# Exploring a nanobody interface through side-chain replacements

The target is electron transfer flavoprotein regulatory factor 1 from Taeniopygia guttata.

Target sequence: MANSLRSEVIKLYKNLLYLGREYPKGADYFRRRLKAAFLKNKDETDPEKIKQLIARGEFVIKELEALYFLRKYRAMKKRYYSDDKP

Starting nanobody, numbered sequentially: EVQLLESGGGEVQPGGSLRLSCAASGFTISKYHMSWYRQAPGKQREWVSTIARDGDIYYAESVKGRFTISRDNAKNTLYLQMSSLRAEDTAVYYCAALNDDDDDPLLALLFPPDYWGQGTLVTVKP

Predicted structure:
């Protein structure tokens, strides 16, 4: 019964790969780490362990999105704040 | 033989505090990424906090400002100081260890921990 979970893992991998393009340590670094982590889990067939991988990956996605949002917010705030100065 | 043994769980009122301990044997905790995870009834196990082997500390957003991870390398023991506890913090808390060459604690979360403890139950009364 891993086929639907495998599809979720593939979607997770692709999403992480996309988000990793802007990672502060660099896209190549992120991709290497992502590949290493998923290869370590490649032969996993236990549905509970696969669900745990999915949950950890989804948490990392949320942290990356928060990191990138804060970076955008600070850039917008600095721009607007500077425009208000005499 | 590697063992992780959690202790310090129990019942507590909302707003209360608890300190969890995880005594490690069979390896030196300062050479591993040491983490706390938790699992509420009917939910998936979720990451709480990590202290990387180099000492960098990271928290899940849901516990930041309320929980403090620390370690005592001389006692080979990991701690989680929990304060301002809420009903949603009710869970079995697990100690975990990961041997990883890299010190990035966020990306380390993508790796399965090498070792897990048996867990200690924390109940925050509604």
């Amino acid at each position: 019964m891993a086929n639907s979970l495998r599809s979720e893992v593939i979607k997770l991998y692709k999403n992480l790969l996309y988000l990793g393009r802007e990672y502060p340590k660099g896209a190549d670094y992120f991709r290497r780490r992502l590949k290493a982590a998923f290869l370590k889990n490649k032969d996993e067939t236990d549905p509970e362990k696969i669900k745990q991988l999915i949950a950890r990956g989804e948490f990392v996605i949320k942290e990356l999105e928060a990191l990138y949002f804060l970076r955008k917010y600070r850039a917008m705030k600095k721009r607007y704040y500077s425009d208000d100065k005499p | 033989e590697v063992q992780l043994l959690e202790s310090g769980g129990g019942e507590v009122q909302p707003g209360g505090s608890l300190r969890l301990s995880c005594a490690a044997s069979g390896f030196t905790i300062s050479k591993y990424h040491m983490s706390w995870y938790r699992q509420a009834p009917g939910k998936q196990r979720e990451w709480v906090s990590t202290i990387a082997r180099d000492g960098d500390i990271y928290y899940a957003e849901s516990v930041k400002g309320r929980f403090t991870i620390s370690r005592d390398n001389a006692k080979n023991t990991l701690y989680l100081q929990m304060s301002s506890l809420r009903a949603e913090d009710t869970a079995v808390y697990y100690c975990a260890a990961l041997n990883d060459d890299d010190d990035d604690p966020l990306l380390a979360l993508l790796f399965p921990p090498d070792y897990w403890g048996q867990g200690t139950l924390v109940t925050v009364k509604p």

Every structure here is computed rather than measured, so read each binding outcome as a prediction.

## Y to S at position 58, L to V at position 110

Does this variant retain, exceed or fall short of the binding of the starting design, our template?

Prediction: It falls far short.

The template's L110, in the CDR3 loop, rests against target V60, while its Y58 has no steady partner. The variant finds no convincing binding position. Shorter valine may leave a gap, though the serine could also contribute.

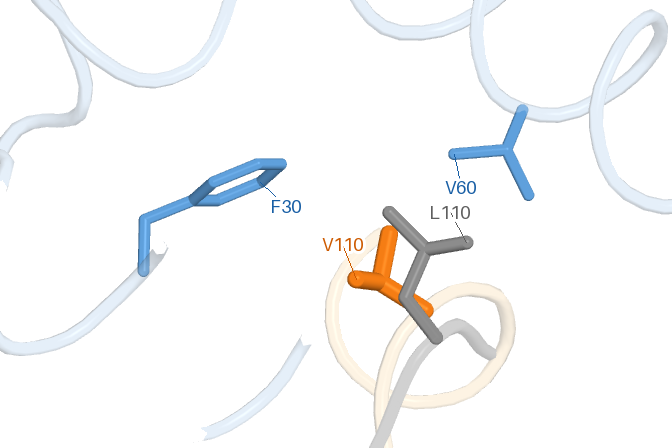
L to V at position 110 near target F30 and V60, with the old binder overlaid on the new pose (old side chain gray, new orange, target blue). The close-ups each come from a single predicted structure, whose polar contacts are dashed; some don't hold up in repeat predictions, and the text doesn't count them.

## D to V at position 104, L to D at position 110

What would you anticipate for binding from these replacements?

Prediction: A steep decline.

Binder D104 normally hydrogen-bonds to target Y23 and forms a salt bridge with target K25. Valine's side chain can do neither, and aspartate puts a charge where leucine meets nonpolar target V60. Either could explain why no reliable complex emerges.

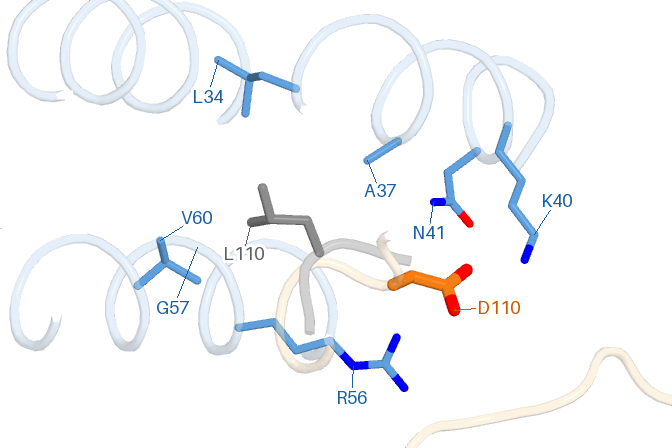
L to D at position 110, with target L34, A37, N41 and V60.

## L to E at position 110, F to S at position 111

Is there any binding penalty from this pair?

Prediction: Yes, a large one.

The binder's F111 ring lies along target R33, A36, A37 and K40, a helical surface that little serine cannot cover. With a charge also replacing binder L110, the loop probably loses much of its hydrophobic grip, and its placement becomes uncertain.

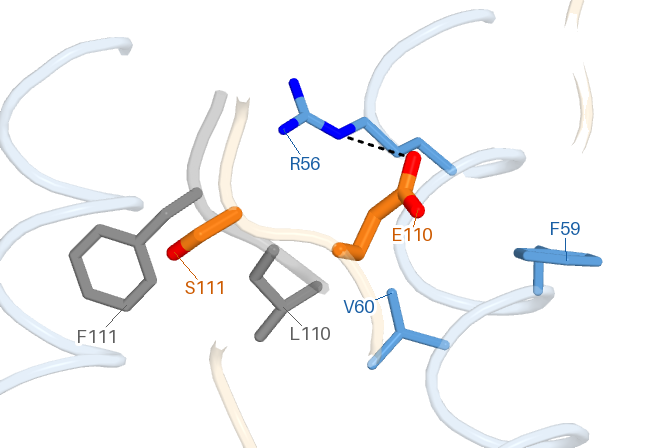
L to E at position 110 and F to S at position 111, with the old binder overlaid, near target R56, F59 and V60.

## L to N at position 106, L to E at position 110

Does this variant gain or lose affinity?

Prediction: It loses a great deal.

Binder L106 nestles against target V60, E63 and L64, sharing V60 with binder L110. Polar side chains are costly to pull out of water, which may be why this variant has no dependable fit.

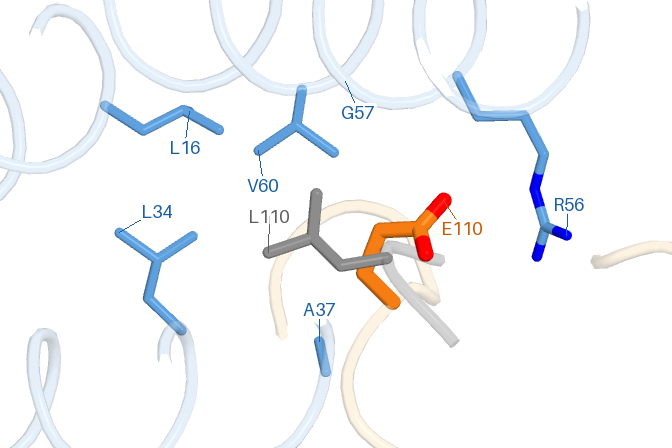
L to E at position 110, with target L16, L34, A37 and V60.

## Y to L at position 58, L to N at position 98

Does this pair match, beat or trail the template's binding?

Prediction: It trails.

Binder Y58 holds no steady contact, and binder L98 only grazes target K40. The variant cannot be placed with confidence, a result those sparse contacts do not explain.

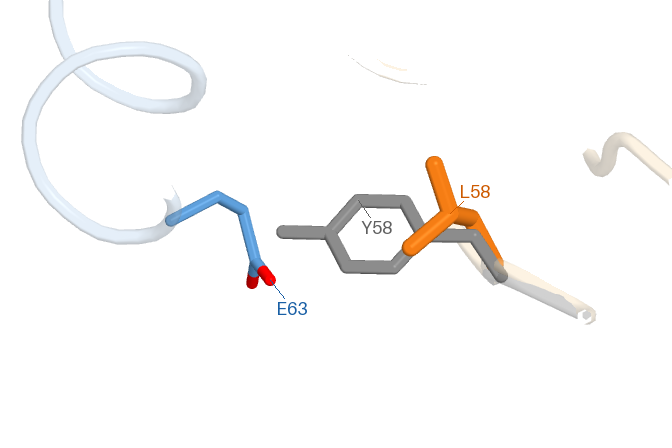
Y to L at position 58, with the old binder overlaid, near target E63.

## F to V at position 111, P to W at position 112

How would you expect binding to respond here?

Prediction: With a decline.

Valine still touches target A37 and K40 but gives up R33 and A36. Tryptophan trades proline's partners, target K40 and N41, for K49, Q52 and R56. Binder L107 also loses target Y23 and Y29, suggesting that the new contacts come at the expense of the loop's seating.

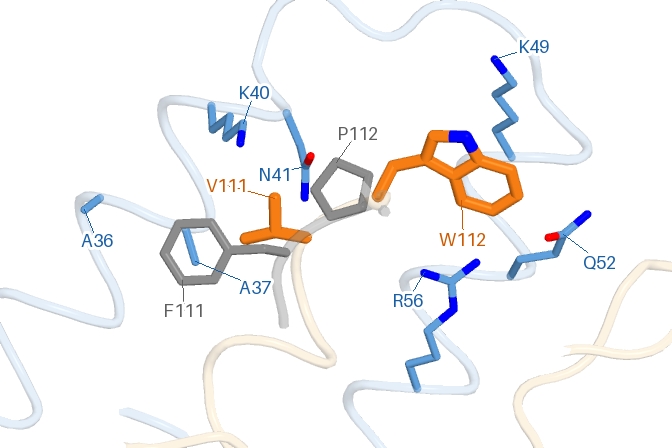
F to V at position 111 and P to W at position 112, with target A37, K40, K49, Q52 and R56.

## D to K at position 54, N to Y at position 99, F to Y at position 111

Do these replacements cost any binding?

Prediction: No, they bring a bonus, and this variant becomes the template.

Binder Y111 preserves the ring's packing and adds hydrogen bonds to target R33, including its backbone. Elsewhere, binder Y58 now meets target F59, and binder E61 no longer sits near the like-charged target E63. The new bonds plausibly help, but binder K54 and Y99 may share the credit despite lacking steady contacts.

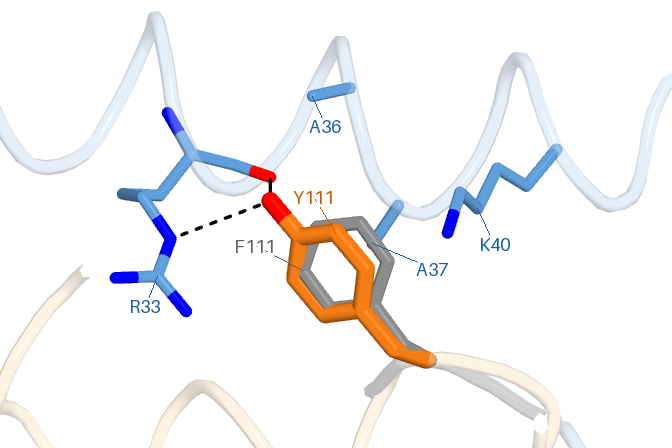
F to Y at position 111, with target R33, A36, A37 and K40.

## D to S at position 103, L to Y at position 110

Does affinity rise or fall with this pair?

Prediction: It falls sharply.

In this template, L110 touches target L16 and V60, whereas binder D103 merely brushes target K25. No trustworthy arrangement emerges for the variant. Tyrosine may be too bulky or polar for the space leucine fills.

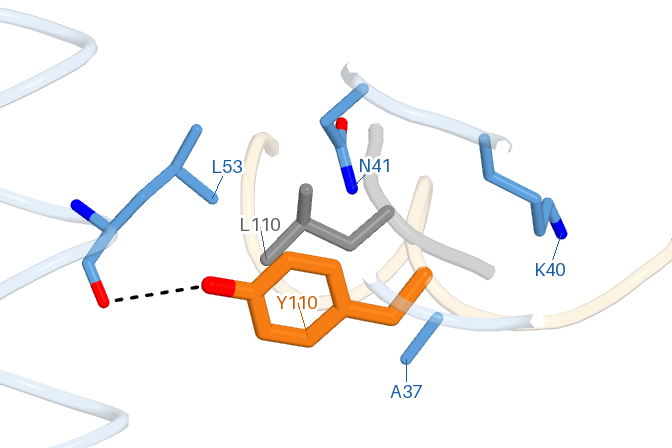
L to Y at position 110, with the old binder overlaid, near target A37, K40, N41 and L53.

## D to M at position 104, L to R at position 109

Does this variant equal, surpass or fall below the template's binding?

Prediction: It falls far below.

Binder L109 lies against target F59 and V60, with a backbone hydrogen bond to R56. Arginine brings charge to that greasy patch, while methionine cannot reproduce binder D104's polar links. Both are plausible reasons why the docking becomes unreliable.

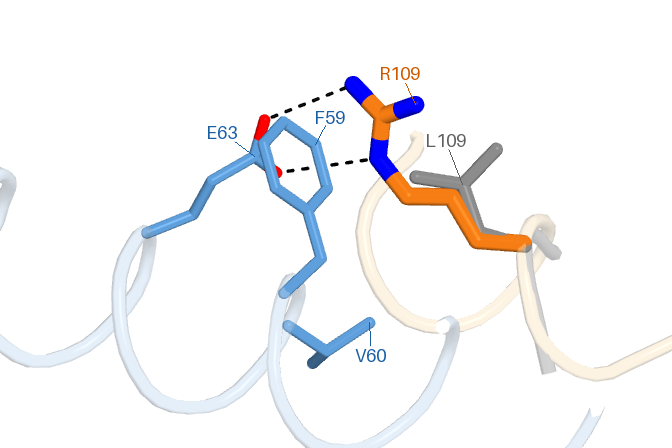
L to R at position 109, with target F59, V60 and E63.

## D to Q at position 102, D to E at position 103

What binding outcome would you anticipate from this pair?

Prediction: A decline.

Glutamine stays against target Y29 and R33 but lacks aspartate's hydrogen bond to the former and salt bridge to the latter. Both new residues make backbone hydrogen bonds with target K25, while binder D104 loses its salt bridge there. The lost charge pairing may outweigh the gains.

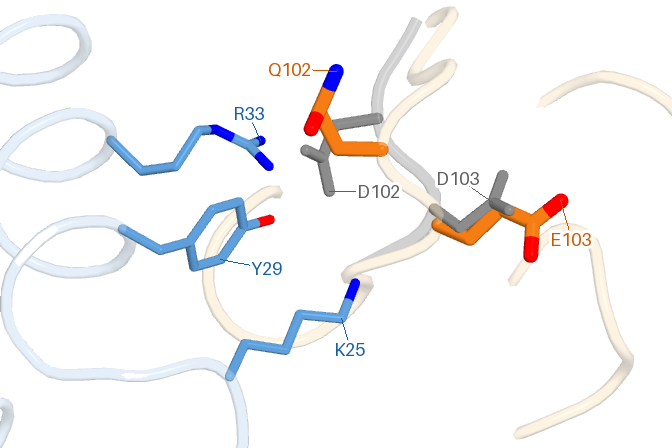
D to Q at position 102 and D to E at position 103, with target K25, Y29 and R33.

## L to Y at position 110, D to K at position 114

Any binding penalty from these replacements?

Prediction: Yes, a heavy one.

Tyrosine again replaces the leucine touching target L16 and V60, and again the complex is poorly defined. Binder D114 only skims target K40 in this template, but a lysine there could add repulsion.

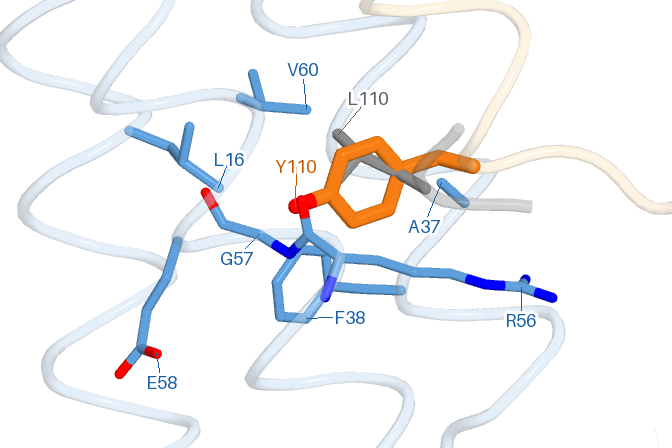
L to Y at position 110, with target L16, A37, F38 and V60.

## D to K at position 56, Y to F at position 111

Is affinity gained or lost here?

Prediction: Much is gained, and this variant becomes the template.

Phenylalanine sheds the hydrogen bonds to target R33 yet covers the same helical surface, so those bonds appear dispensable. Binder position 56, in CDR2, has no stable partner before or after. The contacts leave this large gain unexplained.

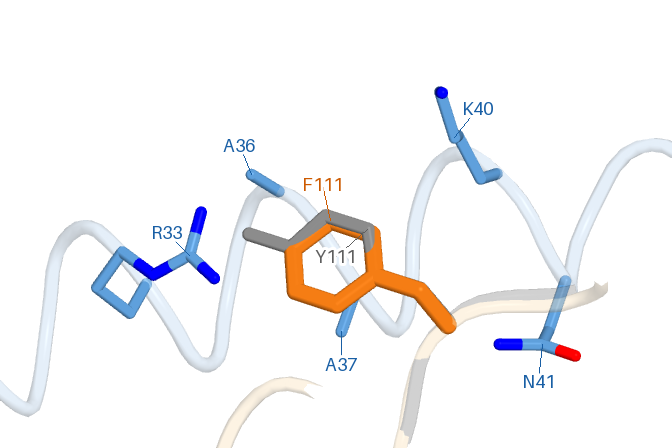
Y to F at position 111, with target R33, A36, A37, K40 and N41.

## H to I at position 33, F to Y at position 111

Does this variant retain, exceed or fall short of the template's binding?

Prediction: It exceeds it and takes over as the template.

Tyrosine restores the hydrogen bonds to target R33. Target Y29 switches its hydrogen bond from binder D102 to D104 and gains packing from binder L107. Binder position 33, in CDR1, makes no lasting contact with either side chain. Since both directions of the ring swap accompany gains, the other replacements may matter indirectly.

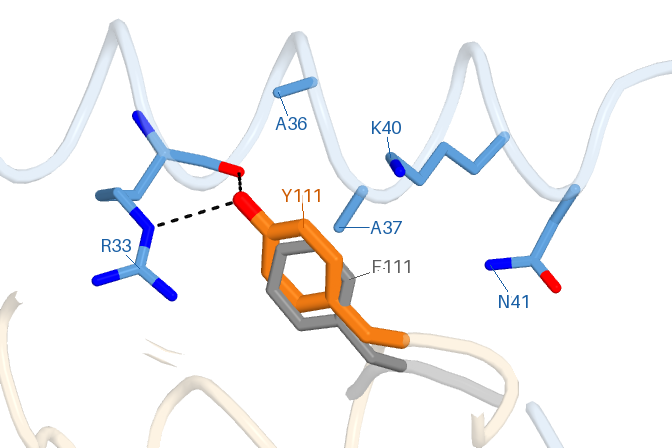
F to Y at position 111, with target R33, A36, A37, K40 and N41.

## Y to L at position 59, D to W at position 104, Y to F at position 111

What would you expect this combination to do to binding?

Prediction: It causes a large decline, so the template stands.

Bulky tryptophan replaces an aspartate that hydrogen-bonds to target Y23 and Y29, and no credible binding position remains. Phenylalanine is tolerated in earlier templates, which points toward the other replacements. Binder Y59 hardly reaches target F59, but its loss cannot be ruled out as a cause.

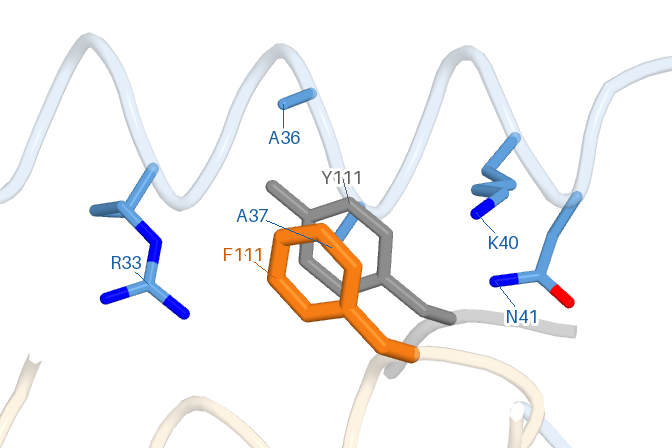
Y to F at position 111, with target R33, A36, A37, K40 and N41.

## The resulting design and what the target wants

The best design carries H to I at position 33, D to K at positions 54 and 56, N to Y at position 99, and F to Y at position 111. Its modeled interface is confident, and its predicted binding is far better than the starting design's.

Final sequence: EVQLLESGGGEVQPGGSLRLSCAASGFTISKYIMSWYRQAPGKQREWVSTIARKGKIYYAESVKGRFTISRDNAKNTLYLQMSSLRAEDTAVYYCAALYDDDDDPLLALLYPPDYWGQGTLVTVKP

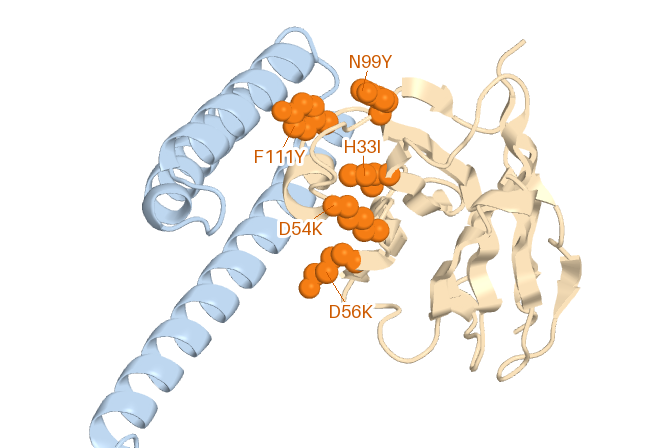
The final complex, with the target pale blue, the binder pale orange and the replaced side chains as orange spheres.

The predictions favor a hydrophobic CDR3 core, with binder leucines 106, 109 and 110 around target V60, and leucine 107 against target Y23, Y29 and F30. Binder position 111 suits an aromatic ring, either phenylalanine or tyrosine. Beside that core, they favor binder aspartates at 100 and 102 to pair with target R33, and at 104 to hydrogen-bond with target tyrosines. Binder I33, K54, K56 and Y99 are favored as a group, for reasons direct contacts do not reveal.

The models argue against putting polar or charged residues in the leucine cluster, shrinking the aromatic side chain, or removing the interacting aspartates. Every variant that replaces binder L110 is predicted to fare far worse, although always alongside another replacement, so leucine is the safest choice there.